# Designing a minibinder for cold shock protein CspB

The target is bacterial cold shock protein CspB: MHTGTVKFFHDRKGWGFIEREGCGDAFVHFNDIEGEGYRTLARGEKVVFELVQGPKGDKAIRVARRAEA

The starting binder is: SEEEEKEIEEKMYEILEELADVMEEAFEEAYEEGLTKKAYKKQLKKFEKLTEKEAKKRGLSPKFAKKVKKKAGKKFEMLFNYFMEEAKEAKNQ

Here is the predicted structure of the unmutated complex.
Amino acid sequence: MHTGTVKFFHDRKGWGFIEREGCGDAFVHFNDIEGEGYRTLARGEKVVFELVQGPKGDKAIRVARRAEA
Amino acid sequence: SEEEEKEIEEKMYEILEELADVMEEAFEEAYEEGLTKKAYKKQLKKFEKLTEKEAKKRGLSPKFAKKVKKKAGKKFEMLFNYFMEEAKEAKNQ
Repeated sequence: MHTGTVKFFHDRKGWGFIEREGCGDAFVHFNDIEGEGYRTLARGEKVVFELVQGPKGDKAIRVARRAEA
Repeated sequence: SEEEEKEIEEKMYEILEELADVMEEAFEEAYEEGLTKKAYKKQLKKFEKLTEKEAKKRGLSPKFAKKVKKKAGKKFEMLFNYFMEEAKEAKNQ
């Protein structure tokens, strides 16, 4: 399980990037966000996710919010 | 420096947000051309030129604008790969 901060997520297009400490960013698509209904993320939001490493970059799947104050 | 790298990344993401439509249009154009390496390289070149231009407009030096371009190109590749894999999955179904 990995943690990160949402740096960019385009609500209408449904994709974005999650920043990880000391690591490369991970790509996220709305299809890979946990939950029901409209699955989006907010800039600055803390998330947990599984990382899928690939030759063209890393992808985040099973992305869930960690919005704790 | 660490501060420079953070600023470069922040500016890169600001530009990606601005150019999000351009990134998706680039994939659509390449898709219409058959998703060849040539089509991809054409779209990457266009995107990198736009990104470097935007960085300079936002006040970055030529040196930092090139760093932003390089980082943005990596994000472009990640997005393009995602959509390319999705297109292949759709065809197989």

All structures and binding outcomes here come from computation, not measurement.

## Around target W15 and H29

Binder A20, in helix 1, rests against target H10 and W15, while binder N81, in helix 3, touches target K56. Is A20D with N81H a predicted improvement or regression over the starting design? A regression. The candidate has no reliable pose, though a carboxylate may sit poorly against tryptophan.

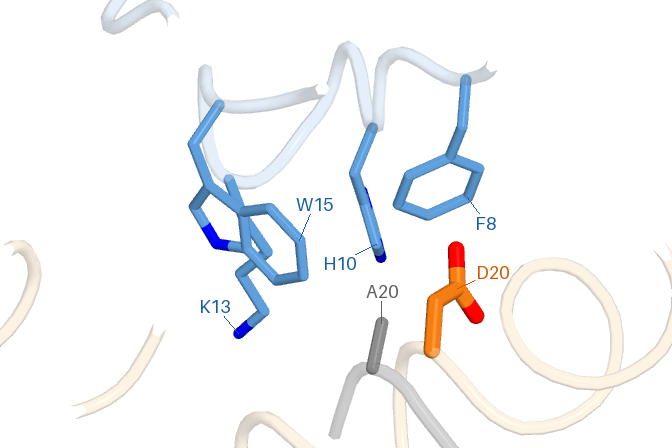
A20D near target H10 and W15, with the old side chain gray, the new one orange and target residues blue. Throughout, dashed lines are the polar contacts of just the one model drawn; only those that persist from model to model count as bonds in the text.

The next candidate combines E9A, N81E and Y82H. In helix 1, E9 lies near the like-charged target E19 and D25. N81 touches target K56, and Y82, in helix 3, lies against target F27, H29 and K59, hydrogen bonding to H29. Is a colleague right to expect weaker binding? Yes, the prediction agrees. The pose is uncertain, but histidine's smaller ring may cover less surface.

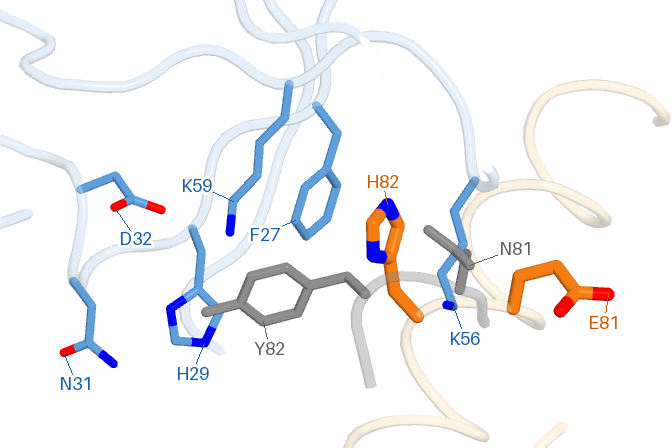
Y82H and N81E with target F27, H29, K56 and K59.

Should we expect a boost from A20R, L79K and Y82F, which alter both helices' contacts with target W15 and helix 3's with target F27 and H29? No, expect a steep decline. No convincing pose emerges. Plausibly, charges suit these aromatic surfaces badly, and phenylalanine cannot keep tyrosine's hydrogen bond.

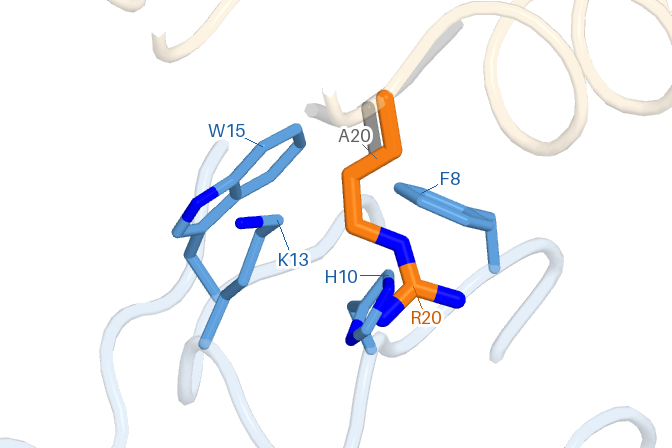
A20R, overlaid on the earlier pose, near target H10 and W15.

D21Q replaces helix 1's aspartate that pairs with target K13, and Y82V replaces the ring against target F27 and H29. Does predicted binding improve or regress? It regresses badly, leaving no dependable pose. Giving up a salt bridge and a broad ring together is a likely cause.

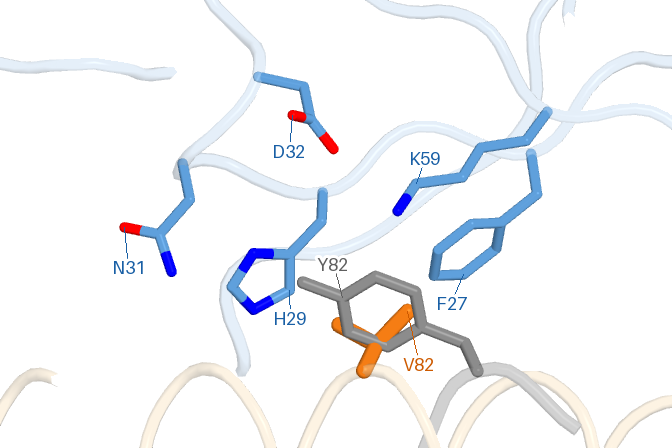
Y82V with target F27, H29 and K59.

## Around target F8, F17 and D25

Binder Y13, in helix 1, contacts target K7, F8 and F17 and hydrogen bonds to target D25. Is Y13L weaker, as a colleague suspects? No, it is predicted to bind more strongly and becomes the incumbent, the best design so far. Leucine keeps only the K7 and F8 contacts, while binder E9 gains a salt bridge to target K7 and loses its unfavorable proximity to target E19. A smaller side chain may let the helix settle better.

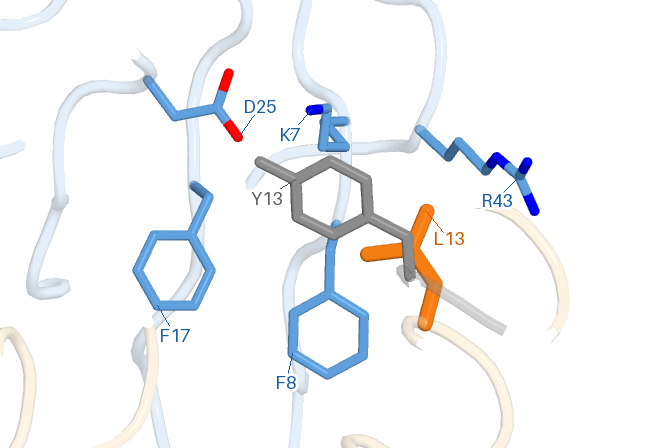
Y13L among target K7, F8, F17 and D25.

Binder E10 has no steady contact, K75 lies on target F17 and pairs with target D25, and E77 touches target K56. Should E10L, K75F and E77D boost binding? No, a large drop is predicted. The pose is unresolved, but phenylalanine offers D25 no polar partner, which may contribute.

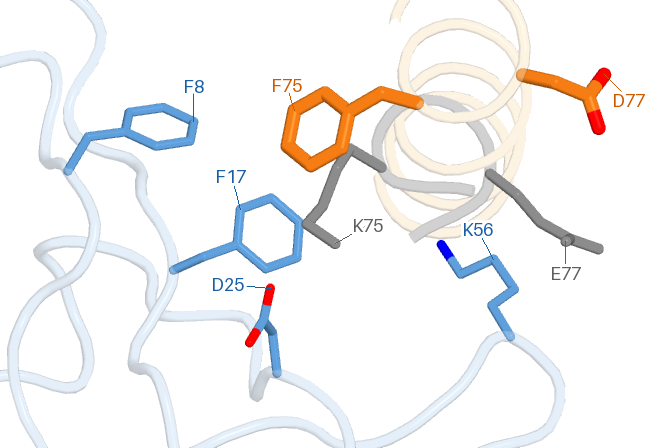
K75F and E77D with target F17, D25 and K56.

Binder L16 only grazes target F8 and F17, while Y82 holds its place on target F27 and H29. Is L16D with Y82H a modelled improvement or regression? A severe regression, without a trustworthy pose. Aspartate beside two phenylalanines probably pays dearly for shedding water, though the histidine could share the blame.

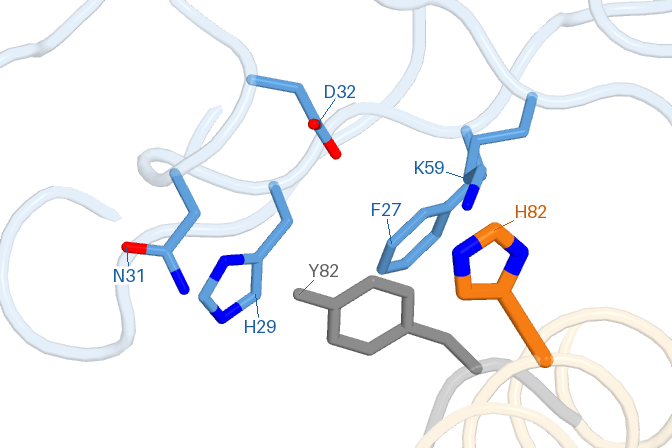
Y82H, overlaid on the earlier pose, near target F27 and H29.

Now come E17Y, A72L and K75Y. Binder E17 touches target F8, A72 has no steady contact, and K75 meets target F17 and D25 near the like-charged target K7. Is a colleague right to expect a loss? No, predicted binding improves, and all three edits join the incumbent. Y17 reaches target F8 and H10, Y75 lies on F17 and hydrogen bonds to D25, and L72 stays off the target. Binder E10 and L13 also engage target R43. The tyrosines plausibly suit this mixed aromatic and polar surface, but neither is tested alone.

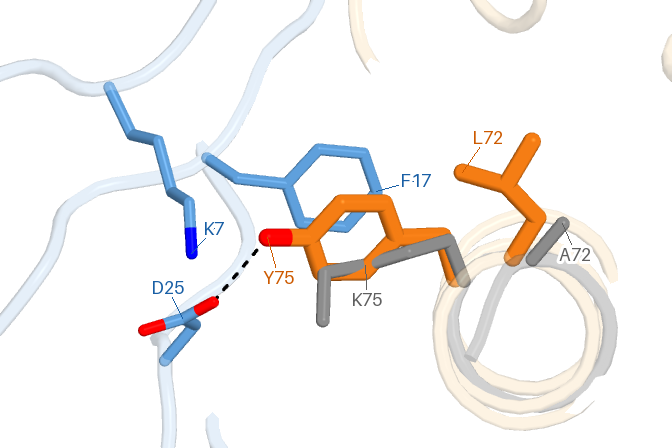
K75Y and A72L with target K7, F17 and D25.

Should we expect a gain from E9Q, L16Y and A20V? In the incumbent, E9 touches target K7, L16 nestles among target F8, W15 and F17, and A20 meets target K13 and W15. No, expect a sharp fall. With no reliable pose, crowding by the two larger side chains is only a guess.

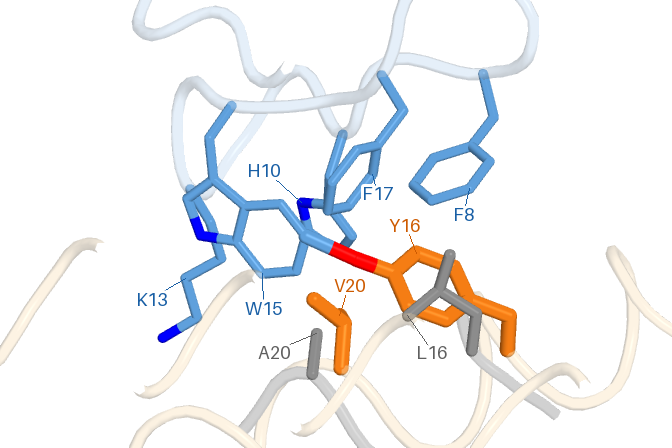
L16Y and A20V with target F8, K13, W15 and F17.

Binder L13 contacts target F8 and R43, while G73 in helix 3 has no steady contact. Is L13Y with G73A a predicted step forward or back? Back. Tyrosine adds target K7 and A73 makes no lasting contact, while binder L16 loses target W15. The ring may be displacing its neighbors, consistent with the earlier preference for leucine.

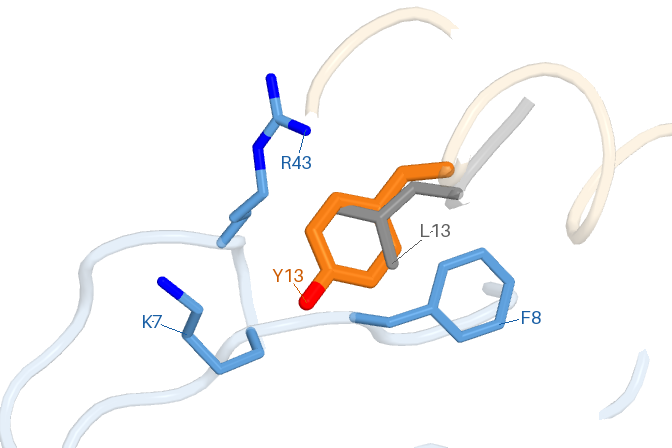
L13Y with target K7, F8 and R43.

## The edge at target R43

Binder E10, in helix 1, forms a salt bridge with target R43. Does E10D bind more poorly, as a colleague thinks? In the prediction, yes. Aspartate keeps the bridge, but binder E9 loses its packing on target K7, and binder K71 its bridge to target D25. The shorter reach may shift the binder.

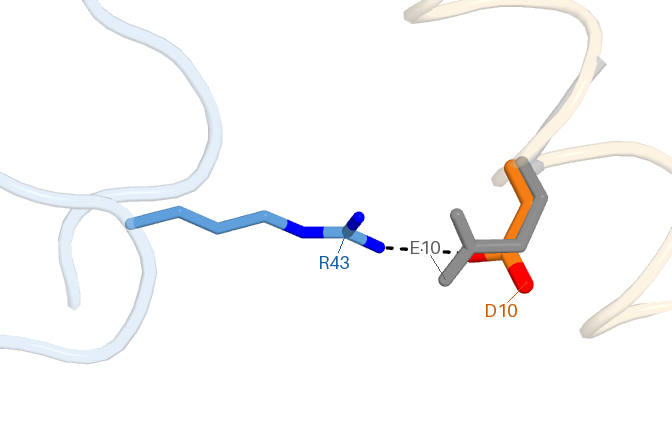
E10D beside target R43.

Should we expect a boost if that same R43 partner is shortened by E10D alongside F64E, at a helix 3 position with no steady target contact? Yes, a boost is predicted, and both edits enter the incumbent. D10 still pairs with R43, binder E9 bridges to target K7, and binder Y17 hydrogen bonds to target D11. Since E10D alone fares worse, F64E makes the difference here. E64 has no steady target contact either, so the effect is presumably indirect.

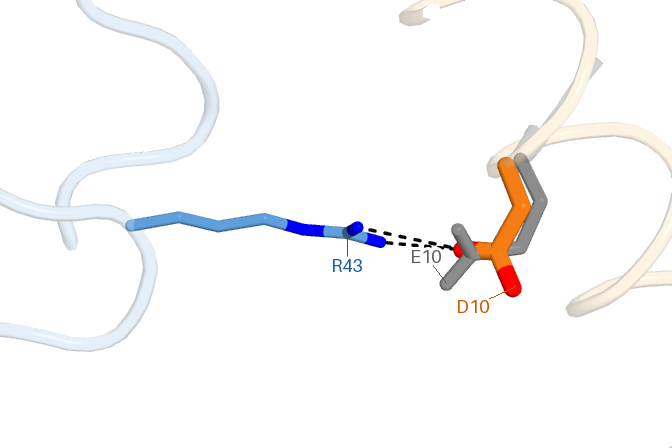
E10D with target R43.

## The aromatic face and its polar rim

Binder Y17 and Y82 hydrogen bond to target D11 and H29 respectively, and N81 touches target K56. Do Y17F, N81V and Y82W together improve or worsen predicted binding? They worsen it. F17 still meets target F8 and H10, W82 keeps target F27 and H29 but loses K59, and V81 adds target P55. Both hydrogen bonds vanish, suggesting that the hydroxyls matter.

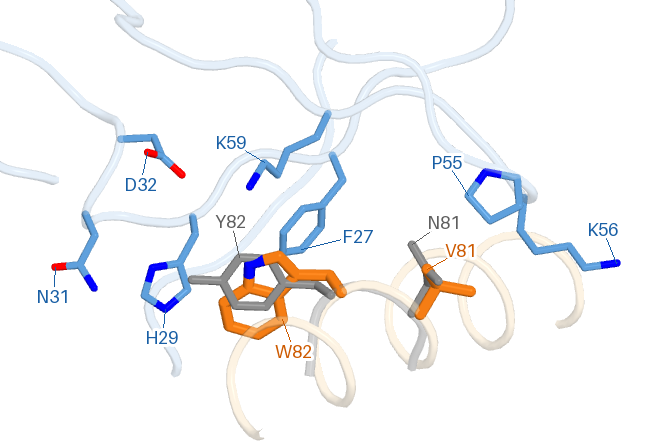
Y82W and N81V with target F27, H29, P55, K56 and K59.

Y17E, E64Y and Y75R replace the tyrosines on target F8 and F17, plus the glutamate away from the interface. Is a colleague right to expect weaker binding? Yes, much weaker by prediction. Binder E17 merely brushes target F8 and H10, and Y64 makes no steady contact. R75 pairs with target D25 but sits near the positive target K7, and binder K71 loses its own bridge to D25. Lost ring packing and charge repulsion may both count.

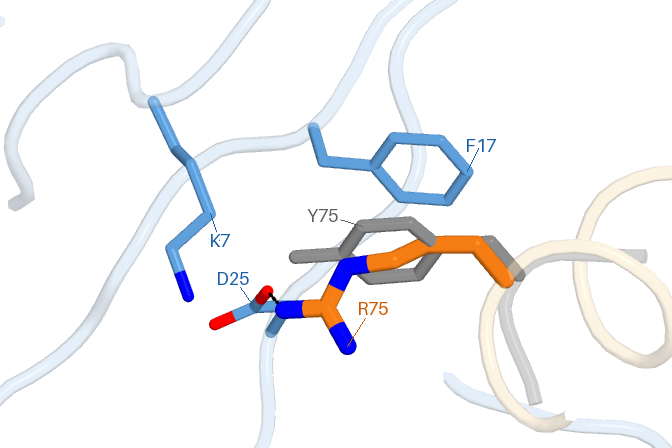
Y75R with target K7, F17 and D25.

Should L13Y and Y75K, restoring the original residues where leucine meets target F8 and R43 and tyrosine meets target F17 and D25, boost binding? No, expect a major decline. Y13 trades R43 for target K7, and K75 pairs with D25 while binder K71 stops doing so. As with arginine, a cation at 75 may compete with K71.

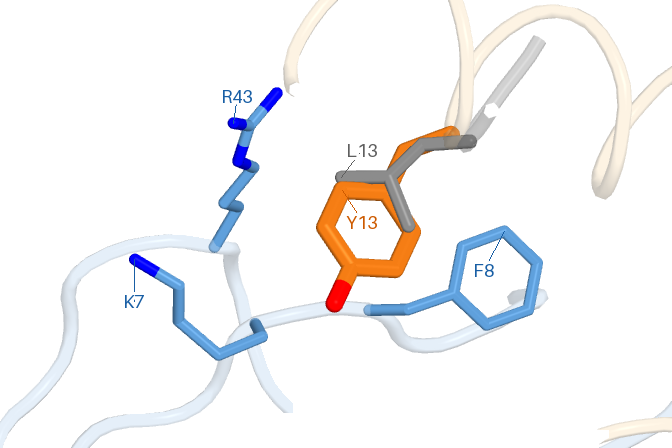
L13Y near target K7, F8 and R43.

Binder K6 sits near the like-charged target R43, D10 pairs with it, and L13 touches both it and target F8. Do K6V, D10E and L13F make a computed improvement or regression? A large regression. V6 has no steady contact, E10 hardly reaches R43, and binder F13 adds target K7. Binder E9 switches its salt bridge from K7 to R43. A ring at 13 may again disturb the fit.

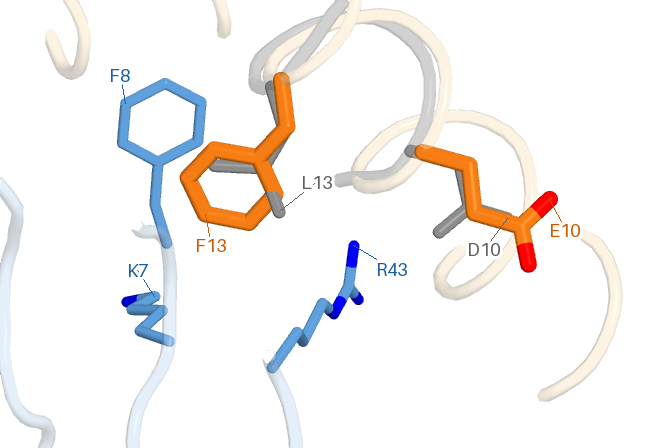
L13F and D10E with target K7, F8 and R43.

Binder E9 pairs with target K7, L16 lies among target F8, W15 and F17, and E77 touches target K56. Is a colleague right that E9Q, L16P and E77Q should weaken binding? Yes, the predicted loss is large. Q9 loses steady contact, Q77 only skims K56, and P16 retains just F8. Binder positions 10, 13 and 17 also shed contacts, perhaps because proline distorts helix 1.

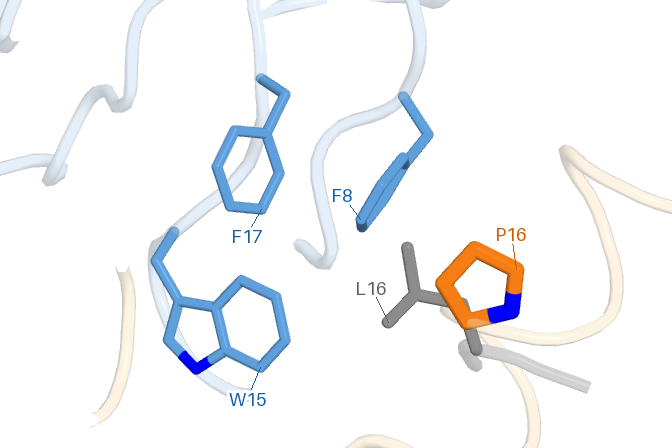
L16P with target F8, W15 and F17.

## The whole interface

The best design carries E10D, Y13L, E17Y, F64E, A72L and K75Y. It has a confidently modelled interface and is predicted to bind far better than the start.

Its sequence is: SEEEEKEIEDKMLEILYELADVMEEAFEEAYEEGLTKKAYKKQLKKFEKLTEKEAKKRGLSPKEAKKVKKKLGKYFEMLFNYFMEEAKEAKNQ

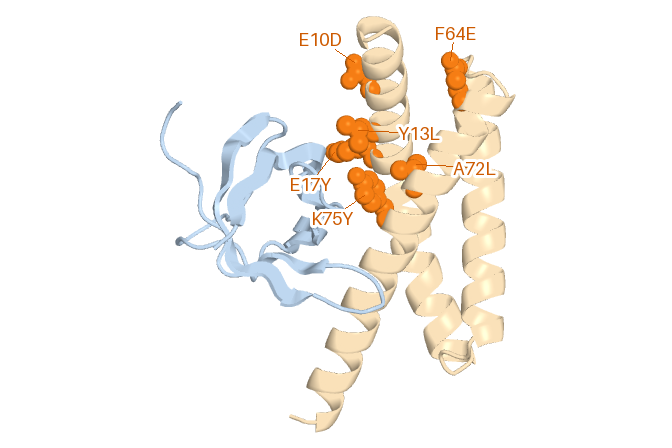
The final complex, with the target pale blue, the binder pale orange and changed side chains as orange spheres.

The predictions favor covering the target's aromatic F8, W15, F17 and F27 with nonpolar side chains: binder L13, L16, A20, M23, M78 and L79. Tyrosines at binder 17, 75 and 82 combine ring packing with hydrogen bonds to target D11, D25 and H29.

Around the rim, the favored design matches charges: binder E9 with target K7, D10 with target R43, D21 and E24 with target K13, and K71 with target D25. Aspartate at 10 is favored only in company with glutamate at 64.

The predictions argue against rings at binder 13, charges at 16, 20 or 79, proline within helix 1, and replacing the three tyrosines. Most of these warnings come from combined edits, so the preference for leucine over tyrosine at 13 is the most directly supported.